# Side-chain replacements in a minibinder against endoribonuclease YbeY

The target is endoribonuclease YbeY from Chloroflexota.

Target sequence: MKNNIHIDIEENFLKEINKESLTVCAYEALSIGSNSLCSDSISVSITNSEIIKDLNKKYLNNDYATDVLAFPNDLSWNEGIKESFLEDNFNDNGYLGDVFISFEKIIEQSKIYSLSPELELNIILSHGILHLLGYDHYDDNSKNEMDNLTVKVIENLKLDHKKAKISLGSRNE

Starting binder sequence: MKNSFILYPEDGDRLFFPIGLRQLLAGLADYGVDEEDFPEIIKIIKEEGSYEKLMKNPAVKKFLDDYKKNIKVYSR

Here is the predicted structure of the unmutated complex.
Amino acid sequence: MKNNIHIDIEENFLKEINKESLTVCAYEALSIGSNSLCSDSISVSITNSEIIKDLNKKYLNNDYATDVLAFPNDLSWNEGIKESFLEDNFNDNGYLGDVFISFEKIIEQSKIYSLSPELELNIILSHGILHLLGYDHYDDNSKNEMDNLTVKVIENLKLDHKKAKISLGSRNE
Amino acid sequence: MKNSFILYPEDGDRLFFPIGLRQLLAGLADYGVDEEDFPEIIKIIKEEGSYEKLMKNPAVKKFLDDYKKNIKVYSR
Repeated sequence: MKNNIHIDIEENFLKEINKESLTVCAYEALSIGSNSLCSDSISVSITNSEIIKDLNKKYLNNDYATDVLAFPNDLSWNEGIKESFLEDNFNDNGYLGDVFISFEKIIEQSKIYSLSPELELNIILSHGILHLLGYDHYDDNSKNEMDNLTVKVIENLKLDHKKAKISLGSRNE
Repeated sequence: MKNSFILYPEDGDRLFFPIGLRQLLAGLADYGVDEEDFPEIIKIIKEEGSYEKLMKNPAVKKFLDDYKKNIKVYSR
């Protein structure tokens, strides 16, 4: 197994989302964002706004639902563990962290930005994965870097990357 | 194969911990948890996620309480 992409989709959204396509999106974002063949593992949860709101309040003290939260694994603890504990019970192949997405926010935003839900979901998933890889958007240059990488993911998926580029350019995030 | 874990308190909302198993065990060892306790800790996490059972060990409690203060999160 080259990749350990774990995707959980809330039951209510299973008919709305192609899990295989989403897995390919995650792989492309990892590969493009790391500029290499990435064997790192991530977990993705496509969930509802109530769950995202609870996480946002608990970990960022924000009392509202957002579209995406990314939780990087903390690698500062990495010493002195016998591999026998890890081999039997643990996949240690570069776990990067977790991404949570509210599908309800994806639907809402797709209407606002005049994109298909599929395109909006792939944009937001790519964005969350880039955060796990250490990208941020604290100024115009860093925002442009993240947007350009996102557009490249969309292009590689054979989706409407021209629409994605225009839409991302109009968002102040 | 999800590497992060969730704990389920009897009297509260679930708790999400964005830490991989290697990092968890290394941190617990640094806080003084004996390696002989690791199989039971892993079992608790993987089978039921009982907050109360896991927190019986004071060093485990201290590590997780400290870890929670330093969780990094990105919002869009």

All structures and binding effects described here are computed predictions rather than measurements.

## L15F

Binder strand residue L15 only grazes target K58 and Y59. Against the parent sequence, L15F is a predicted tie in binding and is not kept. The ring rests against both residues, but binder R76 loses a backbone hydrogen bond to target H137.

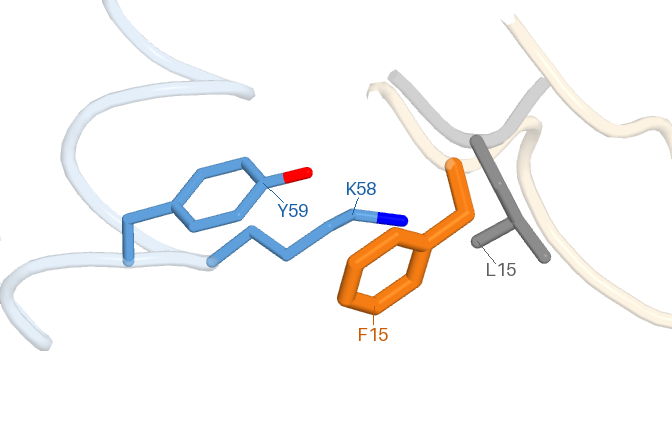
L15F beside target K58 and Y59, with the old side chain gray, the new one orange and target residues blue. Dashes in these pictures mark polar contacts in a single prediction; only those that persist from model to model count as bonds in the text.

## L25D

L25, in the binder's first helix, leans on target I81. Binding-wise, the L25D variant is predicted to be impaired. Aspartate hydrogen-bonds to target S84 and the backbone of F85 and L86, which probably fails to repay the cost of stripping water from a charge among hydrophobic residues.

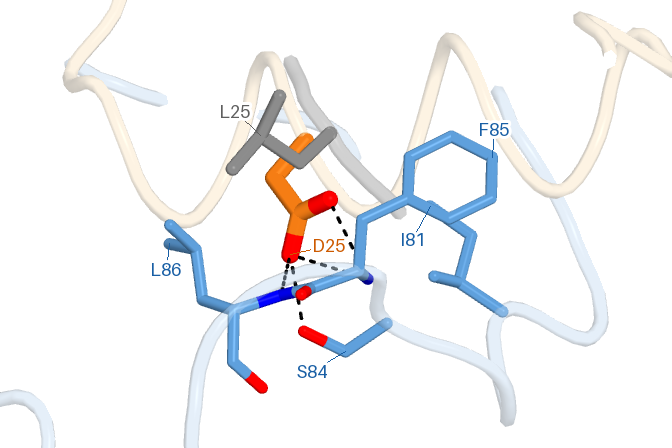
L25D with target I81, S84, F85 and L86.

## R22Y and P39A

Binder R22 forms salt bridges with target E83 and D92 and touches L86 and F90; P39, in the second helix, meets target F85. The double variant's computed binding is far worse than that of the parent sequence. Tyrosine touches F90 and D92 without either salt bridge, and alanine makes no lasting contact. Lost charge pairing is a plausible cause, though the replacements are not separated.

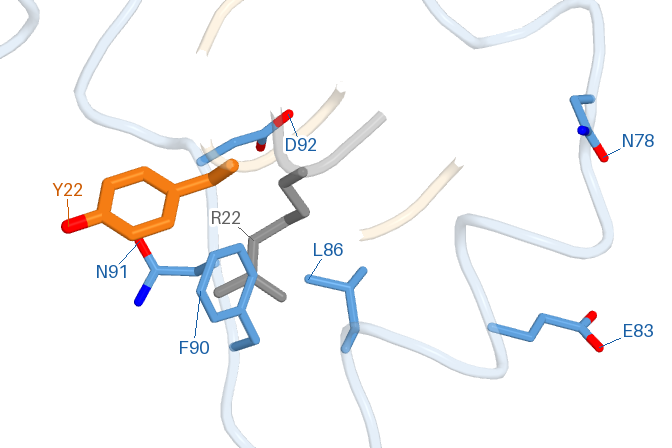
R22Y with target N78, E83, L86, F90, N91 and D92.

## N3P

Binder loop residue N3 lies against target F90 and Y95. Introduced into the parent sequence, N3P produces no net change in predicted binding and is set aside. Proline keeps both contacts, suggesting that the amide is dispensable in this setting.

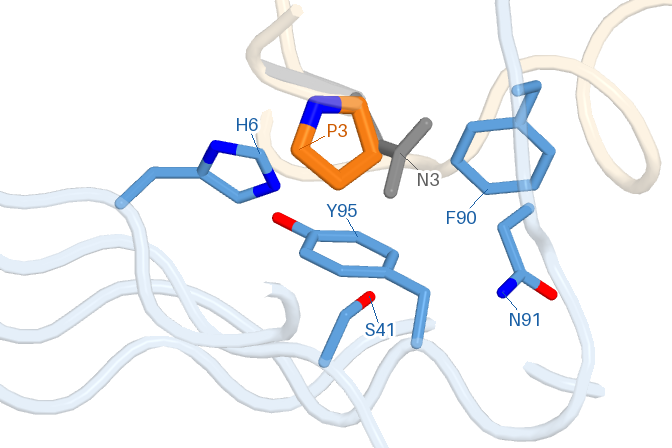
N3P with target H6, S41, F90, N91 and Y95.

## P18V and K72Y

In the binder's loops, P18 sits against target F71, while K72 skims A70, F71 and P72. Together, P18V and K72Y are predicted to reduce affinity. Valine touches F71 and D98 and tyrosine stays peripheral, but binder F16 loses target F71 and D98. Removing proline may disturb the neighboring strand, although either replacement could be responsible.

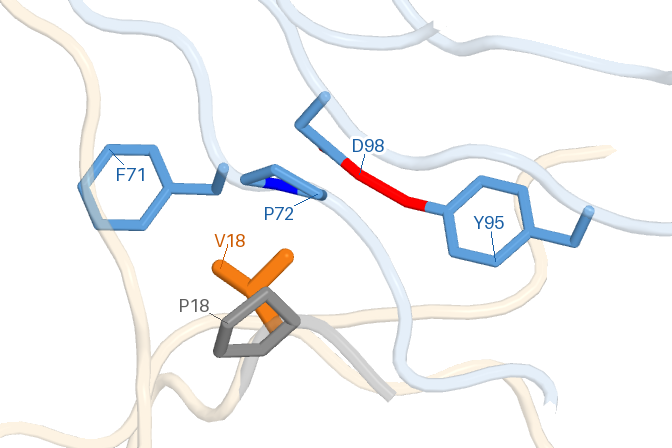
P18V with target F71, P72, Y95 and D98.

## P39T

Binder P39 contacts target F85. With P39T, predicted binding stays put, and the parent sequence stands. Threonine hardly reaches F85, so proline's contact probably contributes little.

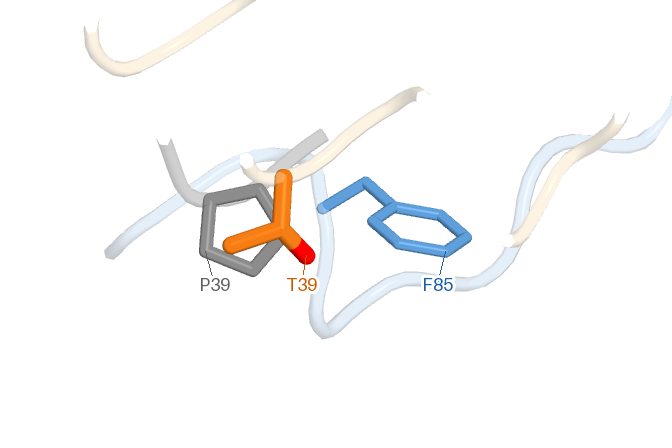
P39T with target F85.

## P39L

Leucine now replaces the same proline facing target F85. The predicted advantage goes to P39L, which becomes the parent sequence. Leucine spans target F85, N89 and F90, while binder L25 gains F85 and I42 gains F90. The longer nonpolar side chain appears to complete a hydrophobic cluster that threonine cannot fill.

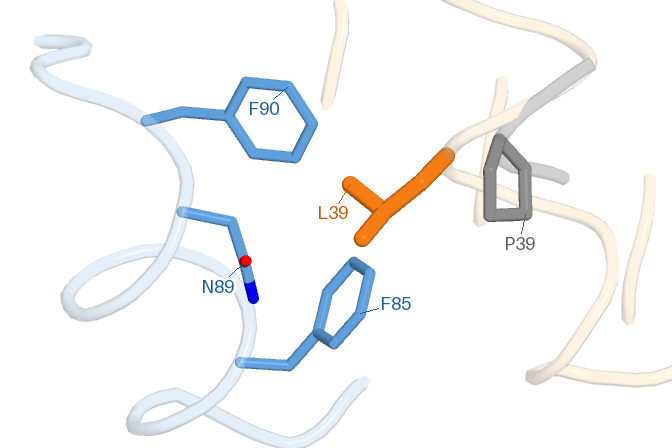
P39L with target F85, N89 and F90.

## Q23V

Q23, in the binder's first helix, hydrogen-bonds to target N73, N78 and the W77 backbone, and touches L75. The Q23V variant is predicted to be severely impaired in binding. No reliable bound arrangement emerges, so its contacts are unknown. Valine presumably lacks both the reach and the polar groups this loop calls for.

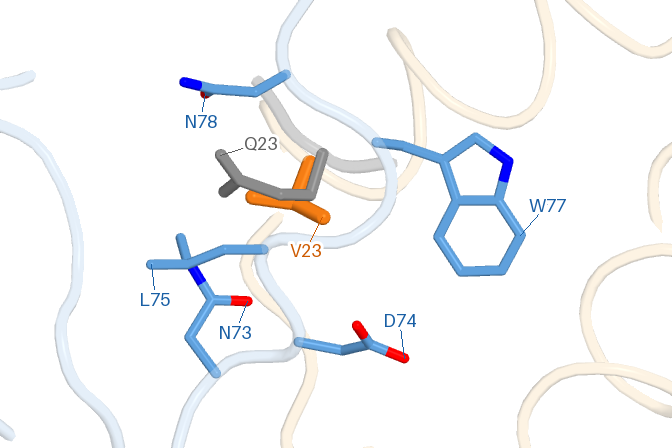
Q23V, with the variant superimposed on the earlier design's pose, beside target N73, D74, L75, W77 and N78.

## F38L

F38, in the binder's second helix, covers target I81 and F85. The F38L variant's computed binding is equivalent to that of the parent sequence, which is retained. Leucine keeps only F85, suggesting that a smaller hydrophobic side chain suffices.

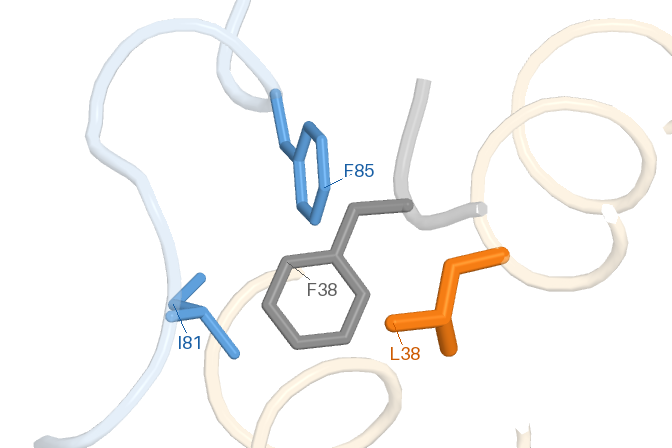
F38L with target I81 and F85.

## R22H

In the current parent sequence, binder R22 pairs with target E83 and touches N78 and L86. R22H produces a large loss in predicted binding. Histidine lies against target F90 and D92 instead. Shorter and mostly uncharged, it forms no salt bridge, the likely reason for the loss.

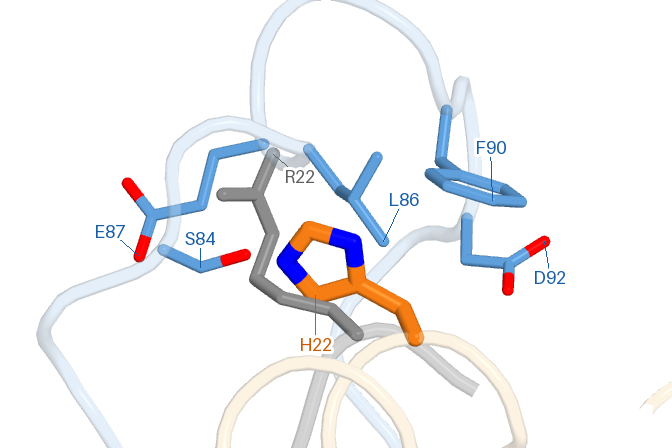
R22H, with the old binder superimposed on the new pose, beside target S84, L86, E87, F90 and D92.

## S4I

Binder loop residue S4 hydrogen-bonds to target D98 and touches Y95. S4I is predicted to reduce affinity sharply. Isoleucine finds no stable partner, and binder K2 also loses its salt bridge to D98. The small hydroxyl may anchor this whole end of the binder.

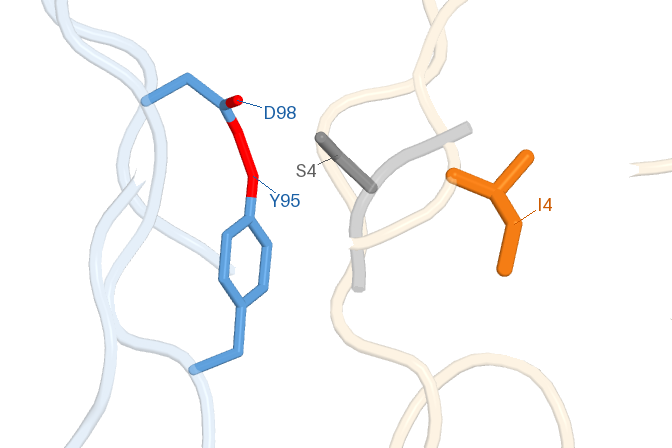
S4I with target Y95 and D98.

## F38H

Histidine replaces binder F38, which rests on target I81 and F85. With F38H, predicted binding goes down. Histidine keeps F85, but binder L39 loses target N89 and F90, and I42 loses F90. Since leucine gives up I81 without penalty, a polar ring unsettling the hydrophobic cluster is the likelier explanation.

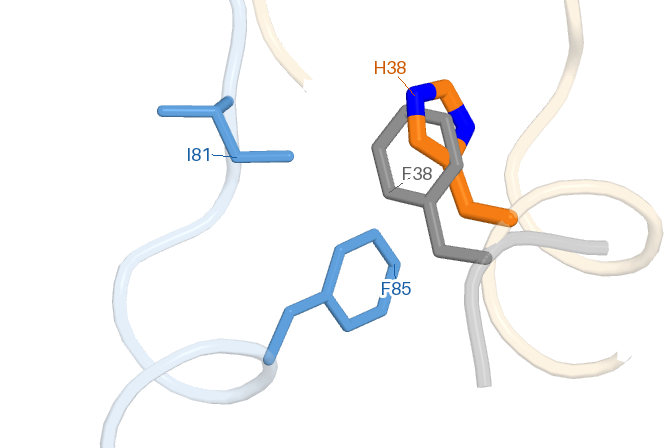
F38H with target I81 and F85.

## N3K and Y67M

Binder N3 touches target Y95, and Y67, in the fourth helix, touches target D74 and W77. The parent sequence holds a large predicted advantage over N3K with Y67M. Lysine keeps Y95 and methionine keeps only W77, while backbone hydrogen bonds from binder R14 to target K58 and binder G20 to target N73 disappear. The damage cannot be assigned to either replacement.

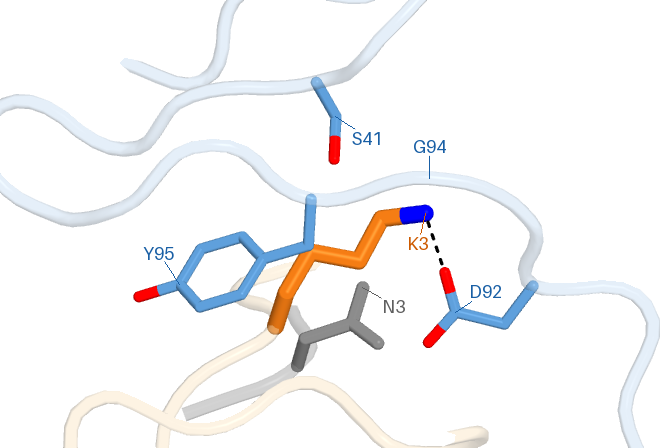
N3K with target S41, D92, G94 and Y95.

## K2R and D30M

Binder K2, near the N-terminus, pairs with target D98 and touches S43; D30, in the first helix, just brushes target W77. Binding is predicted to improve with K2R and D30M, and both enter the parent sequence. Arginine bridges target D8 and D98, while methionine settles against W77. A broad guanidinium suits two carboxylates and a nonpolar chain suits an indole, so either or both may help.

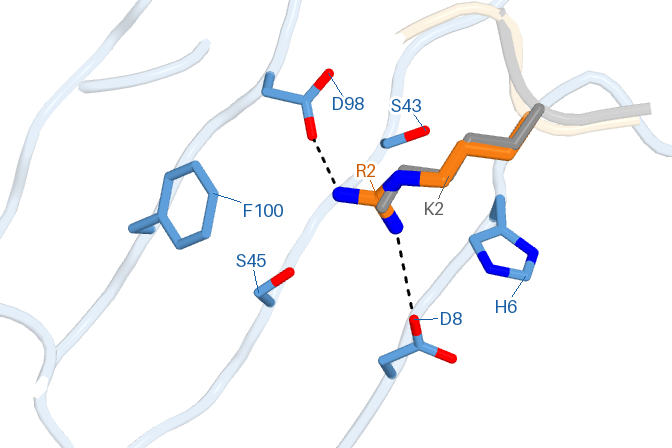
K2R with target H6, D8, S43, S45, D98 and F100.

## R22H and S75L

Binder R22 now pairs with target E83 and D92, while loop residue S75 lightly contacts a patch including target L60, T66 and L69. The computed binding of R22H with S75L is worse than that of the parent sequence. Histidine retains only target L86, and leucine fits against L60, T66 and L69. The drop is smaller than with R22H alone, hinting at compensation by leucine, but the parent sequences differ.

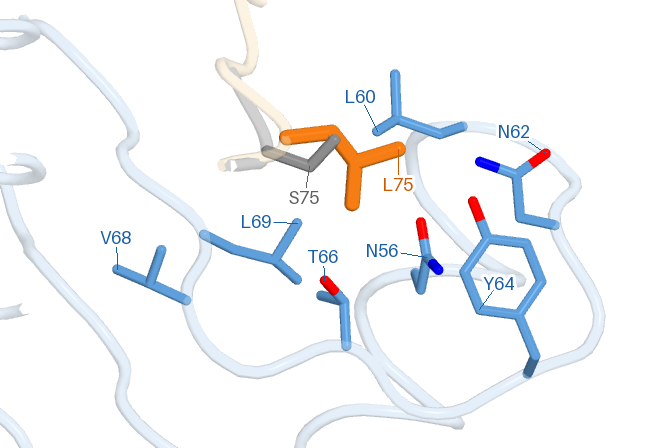
S75L with target N56, L60, N62, Y64, T66, V68 and L69.

## N3P in the current parent sequence

Binder N3 now touches only target Y95. Here N3P produces a loss in predicted binding. Proline keeps Y95, though distant hydrogen bonds to target K58 and D74 are lost. The local contacts do not explain the difference from the earlier tie; a neutral replacement need not stay neutral as a design changes.

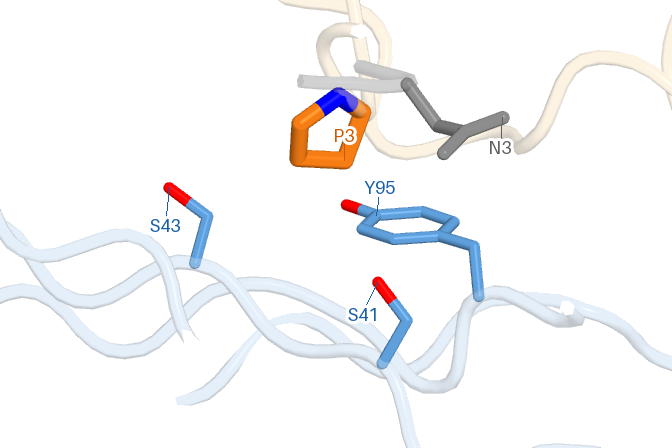
N3P with target S41, S43 and Y95.

## R22K and Q23N

Binder R22 pairs with target E83 and D92, and Q23 hydrogen-bonds to target N73 while touching L75 and W77. R22K with Q23N is predicted to reduce affinity greatly. Lysine forms neither salt bridge despite its charge. Asparagine bonds to N73 and the D74 backbone but misses W77. Reach and geometry probably matter, though the individual effects are unresolved.

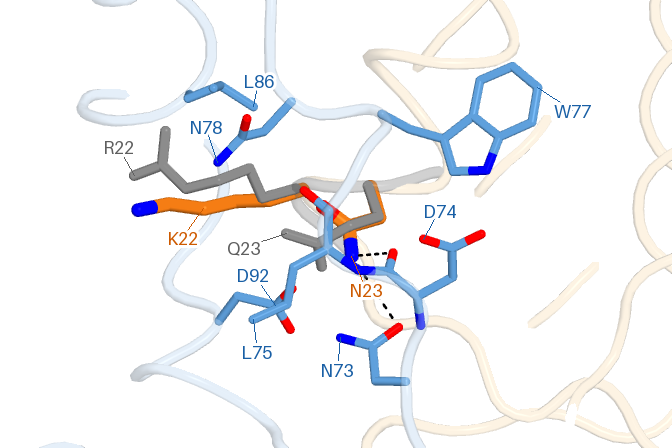
R22K and Q23N with target N73, D74, L75, W77, N78, L86 and D92.

## P18L

Binder P18 rests against target F71. With P18L, predicted binding falls steeply, and the complex cannot be modelled with confidence. As may be the case with valine, losing proline's rigid ring could alter the loop leading into the first helix.

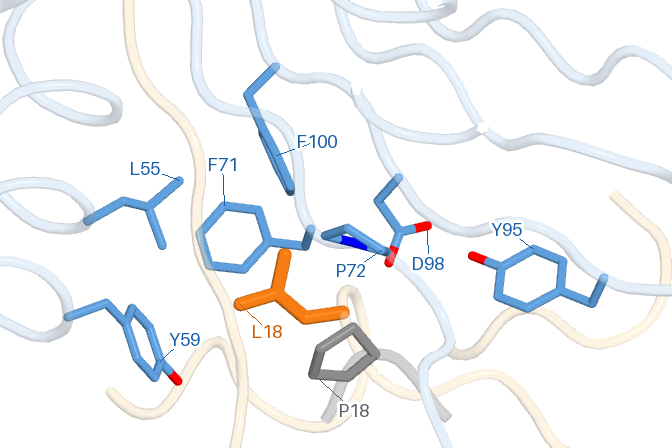
P18L with target L55, Y59, F71, P72, Y95, D98 and F100.

## The final design

The best design carries K2R, D30M and P39L. Its interface is modelled with confidence, and its predicted binding is far better than that of the starting binder.

Final binder sequence: MRNSFILYPEDGDRLFFPIGLRQLLAGLAMYGVDEEDFLEIIKIIKEEGSYEKLMKNPAVKKFLDDYKKNIKVYSR

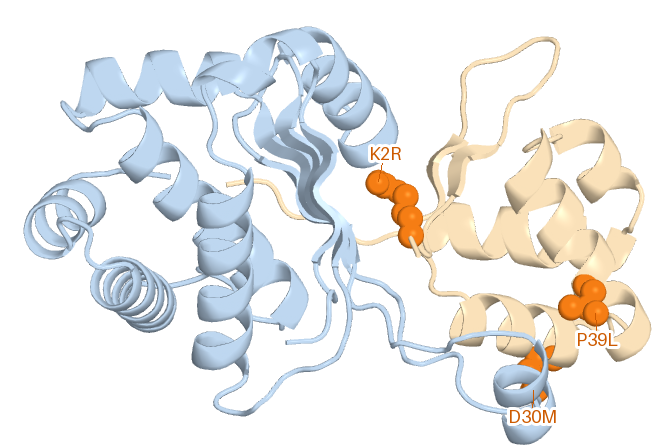
The final complex, with the target pale blue, the binder pale orange and side chains that differ from the start as orange spheres.

## What the target wants from a binder

The predictions favor hydrophobic coverage of target I81, F85 and F90, supplied by binder L25, L39 and either phenylalanine or leucine at 38. They also favor binder R22 facing target E83 and D92, Q23 reaching the target loop from N73 to W77, S4 bonding to target D98, and P18 against target F71. Binder R2 at target D8 and D98 and M30 on target W77 are favored as a pair. Binder F16, V73, Y74 and R76 also make extensive contacts, but their preferences are untested.

The predictions disfavor aspartate at binder position 25, histidine at 38, isoleucine at 4, and proline at 3 in the final design. Every variant that replaces P18, R22 or Q23 fares worse, even when the replacement is chemically conservative.